Client: An aspartate at the end of a helix stands out in this site on the target, a phosphoserine phosphatase RsbU N-terminal domain-containing protein from Actinomycetes. My binder is an antibody Fv.

The target sequence: MTPLENLQRDYRAAFLQYLPRREEAALHTGYKLGRAAVTDGLSILELARVHHEVFLEVLCDIPTEDLTAVTTAASDFFLEVLATFDMAQRGFLDGN

The starting design: VH: EVQLVQSGAEVKKPGESLKISCKGSGYTFTDYQIGWVRQMPGKGLEWMGIIKRNLSGTRYSPSFQGQVTISADKSISTAYLQWSSLKASDTAMYYCARTNYIRDALFVIDYWGQGTLVTVSS VL: QSVLTQPPSVSGAPGQRVTISCTGSSSNIGIFDLVHWYQQLPGTAPKLLIYGNDKRASGVPDRFSGSKSGTSASLAITGLQSEDEADYYCQSLDGTLVVHVFGGGTKLTVL

Predicted starting complex, target first:
């Protein structure tokens, strides 16, 4: 599988694992996804598109009363995934 | 109370079309997924596919993609499973199943129809 | 593809404890960490028994319990009664949002 295909599969699984439990382990897996994406040379736009696709898939099947909770979970999870890109960008800027 | 009531047993010949139904009551029909499960004689349960909340689309197990069509009519709270051309291997019990999102458990089948026996023989 | 494996049959005497195992893989139970159980009494539709690994559905006696460890799950039934004679199915999500995978089923016989 390509790095992008691996990210799509692994992002979906990690988000769905996080969503029902809000466990630190699943959130930490999101951080690992961000680091792997940087290591594999994937763009932040590719990562954001994967998040968007997974989030929309989930929203289609969520009852209205759960939308705020799910949206909040998605935001928290996505920010954890992005943490690696933020650190890598800070390291790059500091090195220049 | 939540009920899923399916259409009656069917006896068909190979090549014929068929559309079986599942009527939901006691809840807001479009708030839940309705799925279909096949149980071949003496065998276990096989998930076939679903129609999503608000009838926003369908999704099929790979084994059933292109083999059946899942649809619904929200005006009568009814989901359907249909074949354009039945085969003898389609002989089975077919259950409709309501799937609910439960925050701590994701997607859970919480109610089942009574089943529709489909027999396909020449 | 990813199929949940259950023993074909188990048996026990009235009053005893039995367990039914459900073994998955990294692509289902190992990813989603969620297993559901259904009871199918002879000649009837399945009904939800346990969801979210260990939560009993409404009206299910507390002698039914579920657990999960790694890629395996277990249904335990204590104080066996003759009405417990049924087929039991475990179920998990597979690597997609809407695909459910079932175990092959376990026939419980009460001796």
């Amino acid at each position: 599988m390509t790095p992008l295909e691996n990210l799509q599969r692994d992002y979906r699984a990690a988000f769905l694992q996080y969503l029902p439990r809000r466990e630190e382990a699943a959130l930490h897996t999101g951080y690992k996804l961000g680091r792997a994406a940087v290591t594999d040379g994937l763009s932040i736009l590719e990562l954001a598109r994967v998040h968007h696709e997974v989030f929309l898939e989930v929203l289609c099947d969520i009852p209205t009363e759960d939308l705020t909770a799910v949206t909040t979970a998605a935001s928290d999870f996505f920010l954890e995934v992005l943490a690696t890109f933020d650190m890598a960008q800070r390291g790059f800027l500091d090195g220049n | 109370e939540v009920q899923l009531v399916q259409s009656g047993a069917e006896v068909k010949k190979p090549g014929e079309s068929l559309k079986i139904s599942c009527k939901g009551s006691g809840y807001t029909f479009t708030d839940y997924q309705i799925g279909w499960v096949r149980q071949m004689p003496g065998k276990g349960l096989e998930w076939m596919g679903i129609i999503k909340r608000n009838l926003s689309g369908t999704r099929y197990s790979p084994s059933f993609q292109g083999q059946v069509t899942i649809s619904a009519d929200k005006s009568i709270s009814t989901a359907y499973l249909q074949w354009s051309s039945l085969k003898a291997s389609d002989t089975a019990m077919y259950y409709c199943a309501r799937t609910n999102y439960i925050r701590d458990a994701l997607f859970v089948i919480d109610y089942w129809g009574q089943g529709t026996l489909v027999t396909v023989s020449s | 593809q990813s199929v949940l494996t259950q023993p074909p049959s188990v048996s026990g005497a009235p009053g005893q404890r039995v367990t039914i195992s459900c073994t998955g893989s990294s692509s289902n139970i190992g990813i989603f960490d969620l297993v559901h159980w259904y009871q199918q009494l002879p000649g009837t539709a399945p009904k939800l028994l346990i969801y979210g690994n260990d939560k009993r559905a409404s009206g299910v006696p507390d002698r039914f319990s579920g657990s999960k460890s790694g890629t395996s799950a277990s249904l335990a039934i204590t104080g066996l009664q003759s009405e417990d004679e049924a087929d039991y199915y475990c179920q998990s999500l597979d690597g997609t949002l809407v695909v459910h995978v079932f175990g092959g089923g376990t026939k419980l016989t009460v001796l």

Consultant: That is target Asp61, with each chain numbered sequentially rather than by an antibody scheme. The structures here are computed, and every verdict on binding is a prediction from a modeled interface, not a measurement.

At the start, the heavy chain covers target Asp61, Ile62 and Pro63. Both chains reach a nonpolar patch around target Leu16 and Pro20, and the light chain also meets target Arg21. Each design is compared with the working design, the best so far.

Client: What does light-chain D33Y+L97K do?

Consultant: It ranks far lower. In the starting design, light-chain Asp33 forms a salt bridge with target Arg21, and light-chain Leu97 rests against target Leu16 and Val58. Tyrosine removes the negative charge, while lysine brings a charge to a greasy surface. Either could hurt, but the variant has no reliable pose, so its new contacts are unknown.

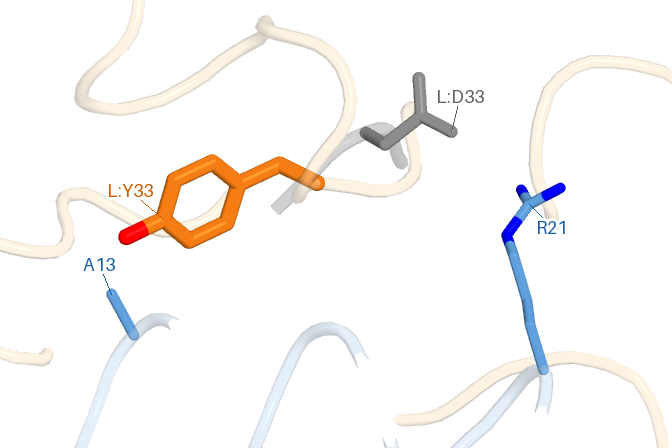
Light-chain D33Y laid onto the earlier pose, with the old side chain gray, the new one orange, and target Ala13 and Arg21 blue. Throughout, dashed lines are the polar contacts of just the one model drawn; some don't hold up in repeat predictions, and the text doesn't count them.

Client: How about light-chain F32Y+G95W?

Consultant: Predicted binding is much weaker. Light-chain Phe32 lies against target Leu16, and light-chain Gly95 grazes target Arg12. Tryptophan may crowd the loop where glycine sits, or the added hydroxyl may suit the leucine poorly. The model cannot place this variant with confidence, so both are guesses.

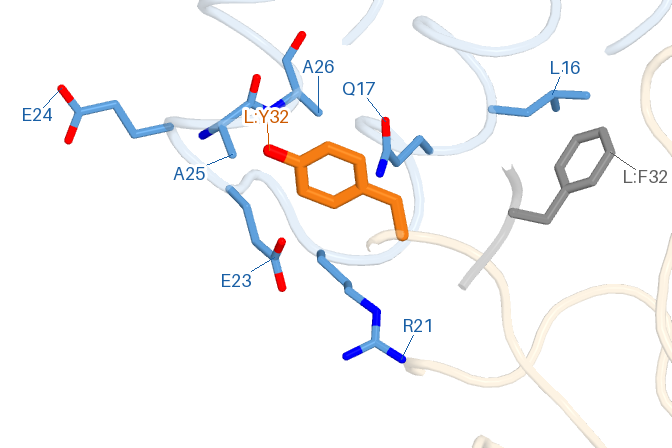
Light-chain F32Y on the earlier pose, with target residues including Leu16, Gln17 and Arg21.

Client: And light-chain D33N+L97V?

Consultant: This design ranks far lower, with no trustworthy placement. Asparagine keeps the shape of aspartate but cannot form a salt bridge with target Arg21. Valine stays nonpolar but may be too short to reach target Leu16 and Val58. Their effects cannot be separated.

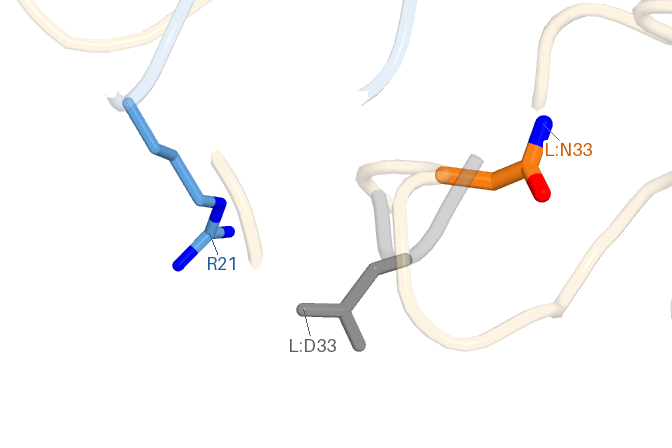
Light-chain D33N beside target Arg21, overlaid on the earlier pose.

Client: What happens with heavy-chain R53Y+D104S?

Consultant: The pair makes predicted binding far weaker. Heavy-chain Arg53 runs along target Asp61, Ile62 and Pro63, hydrogen bonding to the Ile62 backbone, whereas heavy-chain Asp104 only brushes target Pro20. A rigid ring may not follow that stretch as flexible arginine does, though the new geometry is too uncertain to tell.

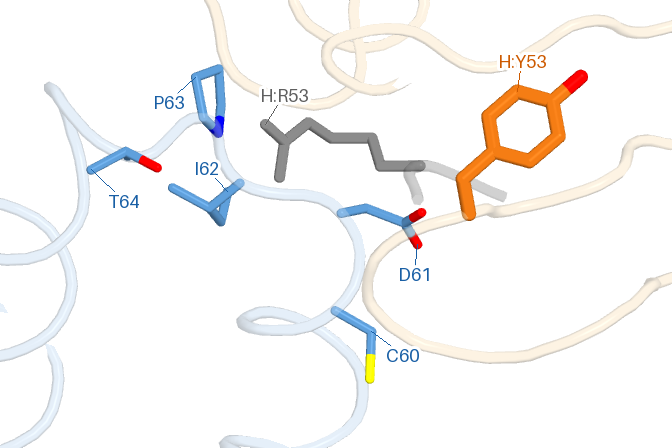
Heavy-chain R53Y on the earlier pose, alongside target Cys60 through Thr64.

Client: Where does heavy-chain K52L+F107M land?

Consultant: Far lower in the ranking. Both positions face target Asp61, heavy-chain Lys52 marginally and Phe107 in direct contact. The edits remove a positive charge near that acid and trade a flat ring for a flexible chain. Either might loosen the fit, and no dependable complex emerges.

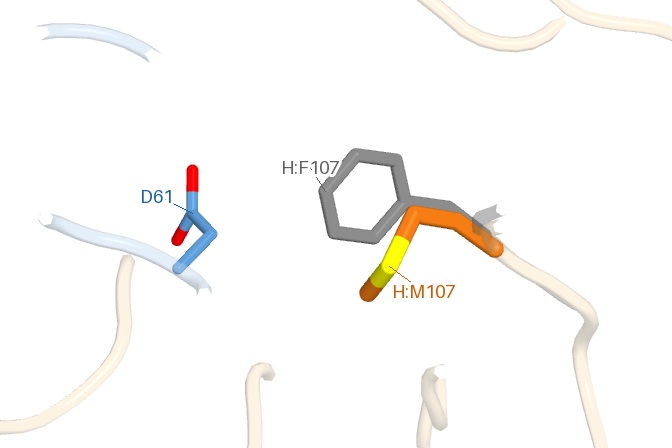
Heavy-chain F107M near target Asp61, placed on the earlier pose.

Client: What of heavy-chain R53W + light-chain G95A?

Consultant: Predicted binding is much weaker, and the placement is uncertain. As with tyrosine, a ring at heavy-chain position 53 may forfeit the hydrogen bond to target Ile62. But alanine may also restrict the light-chain loop near target Arg12, so neither edit can be blamed alone.

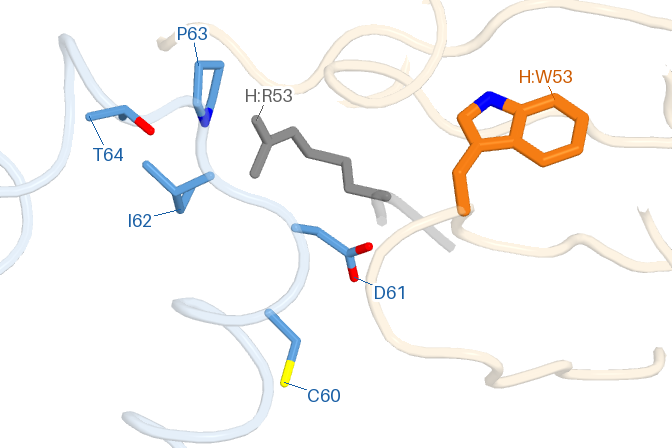
Heavy-chain R53W overlaid on the earlier pose, with target Cys60 through Thr64.

Client: How does heavy-chain A105S + light-chain D33N fare?

Consultant: It ranks much lower. Heavy-chain Ala105 sits at the fringe of target Pro20, where serine would add polarity beside a nonpolar ring. The light-chain edit again removes the charge facing target Arg21, a plausible cost that no reliable structure confirms.

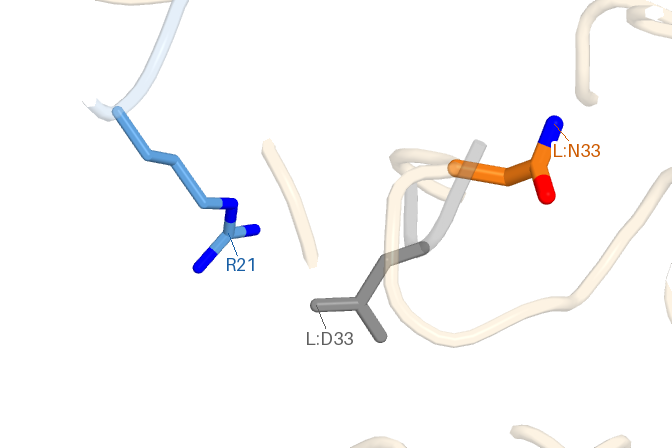
Light-chain D33N and target Arg21, shown on the earlier pose.

Client: And light-chain I31M+N53D?

Consultant: That gives far weaker predicted binding and no settled pose. Light-chain Ile31 leans on target Ala13, and light-chain Asn53 just reaches target Arg21. Methionine is still nonpolar, and an acid near arginine looks reasonable, so the contacts do not explain this result.

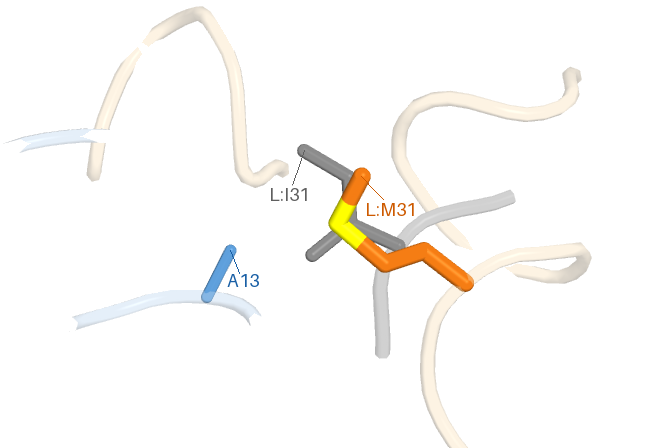
Light-chain I31M next to target Ala13.

Client: What comes of light-chain D33N+L34E?

Consultant: The design ranks far lower. Light-chain Leu34 covers target Pro20, and glutamate is probably a poor partner for that ring. Moving the negative charge one position along does not appear to make up for the lost pairing with target Arg21, although the new contacts are unresolved.

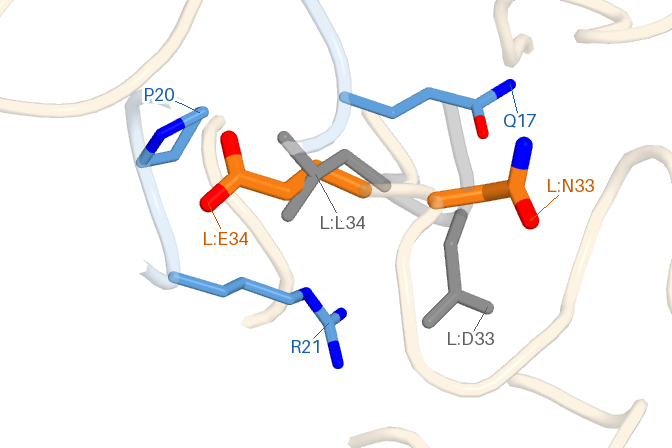
Light-chain D33N+L34E with target Gln17, Pro20 and Arg21.

Client: What about heavy-chain L106G + light-chain L34F?

Consultant: Predicted binding comes out much weaker. Heavy-chain Leu106 nestles among target Leu16, Leu19 and Pro20, and glycine has no side chain to fill that space. A bulky ring on the light chain may fail to compensate or may itself crowd target Pro20. The model offers no firm arrangement.

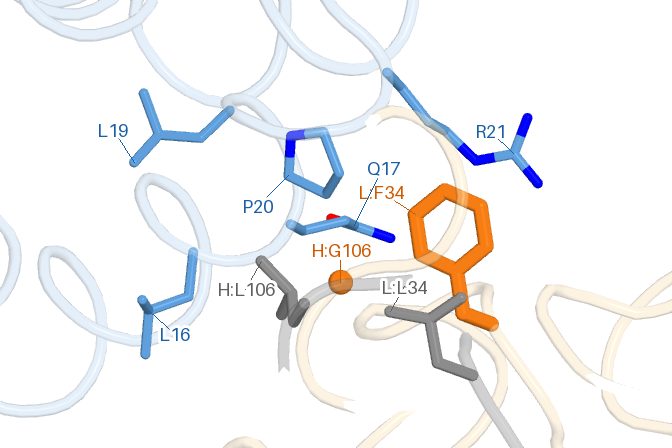
Heavy-chain L106G + light-chain L34F, with target residues including Leu16, Leu19 and Pro20.

Client: How does light-chain I29P+T96S compare?

Consultant: It ranks far higher and becomes the working design. Neither original residue holds a steady contact. Now light-chain Ser96 sits against target Arg9, and its backbone hydrogen bonds to target Arg12. Elsewhere, heavy-chain Arg59 gains a salt bridge to target Asp61.

Light-chain Pro29 makes no lasting contact. Proline may stiffen its loop, while losing threonine's methyl group may let the neighboring loop settle closer. The credit belongs to the pair.

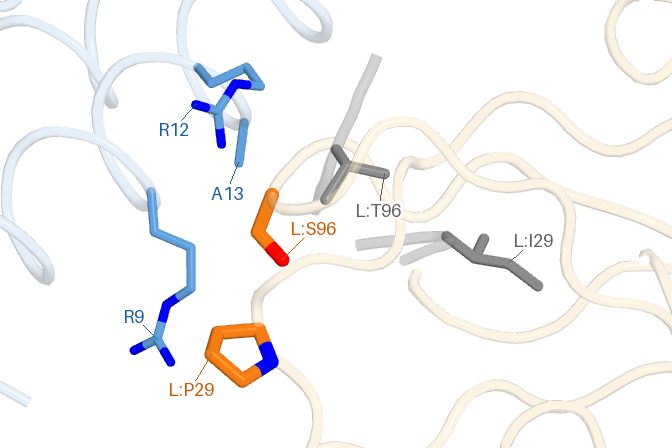
Light-chain I29P+T96S with target Arg9, Arg12 and Ala13, the old binder laid onto the new pose.

Client: From there, what about heavy-chain Q33L+Y101D?

Consultant: It ranks far lower than the working design and is dropped. Heavy-chain Gln33 hydrogen bonds to target Asp61, which a leucine side chain cannot do. Heavy-chain Tyr101 spans target Ile62, Pro63 and Asp66, where aspartate would offer less surface and might be repelled. The pose is too uncertain to confirm either.

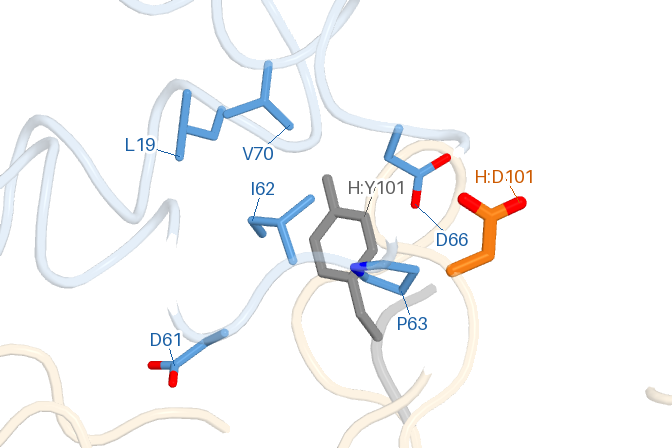
Heavy-chain Y101D with target residues including Ile62, Pro63 and Asp66.

Client: What does heavy-chain F107W + light-chain F32L do?

Consultant: Predicted binding is stronger, so both edits join the working design. Heavy-chain Phe107 contacts target Asp61, whereas tryptophan also reaches target Leu16 and hydrogen bonds to the Asp61 backbone. Its larger ring carries an NH donor that phenylalanine lacks, which may suit this mixed surface. Light-chain Phe32 has no steady contact by this stage, but leucine fits against target Leu16 and Gln17. Either edit could drive the gain.

Heavy-chain Lys52 and Arg53 add contacts with target Asp61, and heavy-chain Arg103 bonds to the backbone of target Glu65. In exchange, heavy-chain Arg53 leaves target Pro63, and light-chain Asp33 loses its salt bridge to target Arg21, so that bridge appears dispensable in this pose.

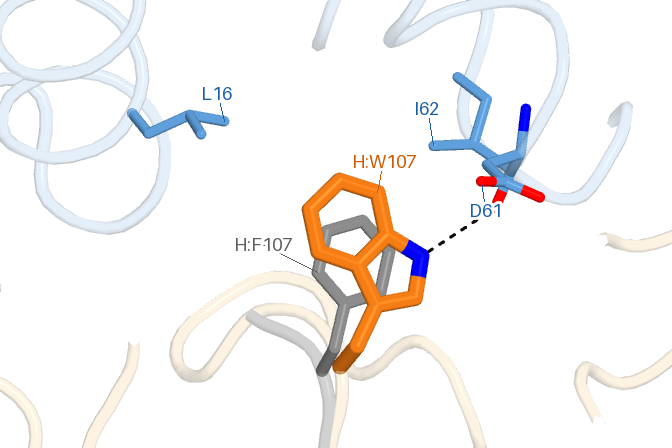
Heavy-chain F107W with target Leu16, Asp61 and Ile62.

Client: Where does light-chain D33E+S96F stand?

Consultant: It ranks about the same, and the working design stays. Light-chain Glu33 keeps the backbone hydrogen bond and close contact with target Gln17 but loses aspartate's side-chain bond. Light-chain Phe96 retains the contacts with target Arg9 and Arg12 and adds Ala13, while the backbone of heavy-chain Asp104 bonds to target Arg21. Gains and losses may cancel.

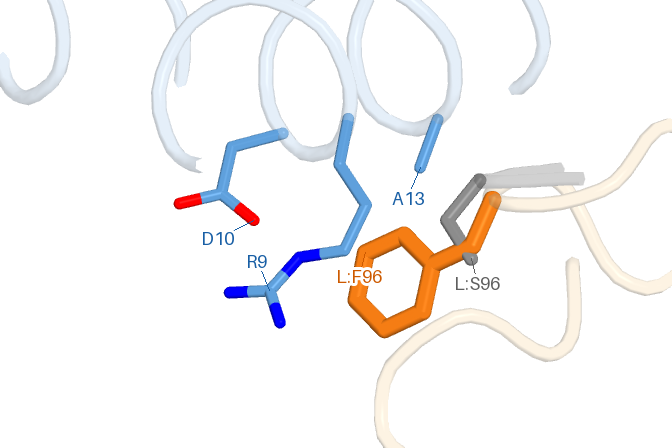
Light-chain S96F with target Arg9, Asp10 and Ala13.

Client: And heavy-chain L106F + light-chain G30Y?

Consultant: Predicted binding is essentially unchanged, so neither is kept. Heavy-chain Phe106 covers the same patch as leucine. Light-chain Gly30 only skims target Ala13, whereas tyrosine lies against it and hydrogen bonds to target Arg9 and Asp10. Among other shifts, heavy-chain Trp107 trades target Leu16 for Val58, and light-chain Gly95 loses a backbone bond to target Ala13, perhaps offsetting the additions.

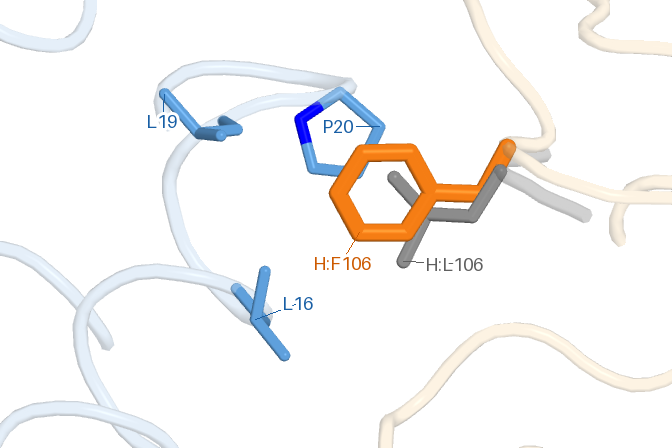
Heavy-chain L106F with target Leu16, Leu19 and Pro20.

Client: How about heavy-chain S56T + light-chain G52D?

Consultant: That design ranks far lower and cannot be placed reliably. Heavy-chain Ser56 hardly reaches target Cys60, and light-chain Gly52 merely grazes target Arg21. Such faint contacts explain little, though replacing glycine might distort its loop.

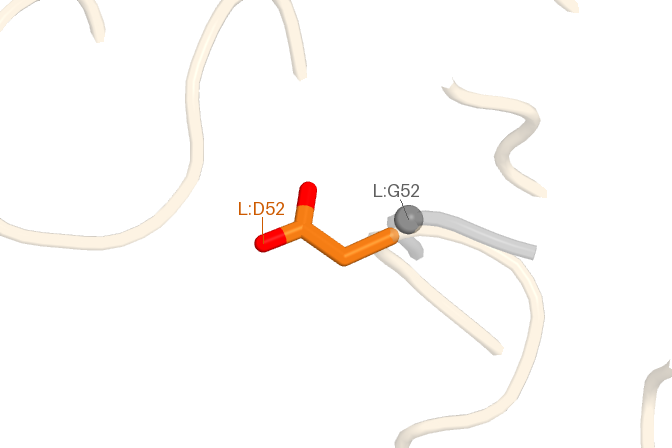
Light-chain G52D on the earlier pose, with no target residue near enough to draw.

Client: Which design is best overall?

Consultant: The one carrying light-chain I29P+F32L+T96S and heavy-chain F107W. It ranks far higher than the start, with a confidently predicted interface.

Its sequence: VH: EVQLVQSGAEVKKPGESLKISCKGSGYTFTDYQIGWVRQMPGKGLEWMGIIKRNLSGTRYSPSFQGQVTISADKSISTAYLQWSSLKASDTAMYYCARTNYIRDALWVIDYWGQGTLVTVSS VL: QSVLTQPPSVSGAPGQRVTISCTGSSSNPGILDLVHWYQQLPGTAPKLLIYGNDKRASGVPDRFSGSKSGTSASLAITGLQSEDEADYYCQSLDGSLVVHVFGGGTKLTVL

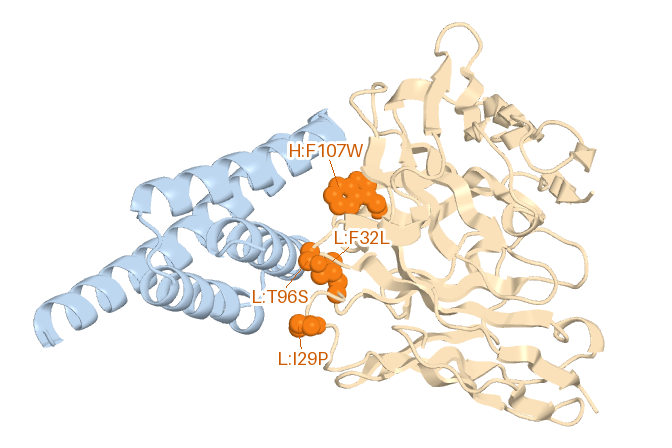
The whole final complex, with the target pale blue, the binder pale orange and the side chains that differ from the start as orange spheres.

Client: What does this target want from a binder?

Consultant: The predictions favor surrounding target Asp61 with hydrogen bond donors and positive charges, here heavy-chain Gln33, Lys52, Arg53 and Arg59, with Trp107 bridging to target Leu16. Heavy-chain Tyr101 and Arg103 extend that cover to target Asp66.

They also favor nonpolar side chains over target Leu16, Leu19 and Pro20: leucine or phenylalanine at heavy-chain 106, and leucines at light-chain 32 and 34. Either acid serves at light-chain 33. With proline at light-chain 29, serine or phenylalanine at light-chain 96 supports the backbone bond to target Arg12.

They weigh against rings at heavy-chain 53, charges on the nonpolar patch, stripping bulk from heavy-chain 101 or 106, and replacing light-chain Gly52 or Gly95. Each of those cautions is an inference from paired edits.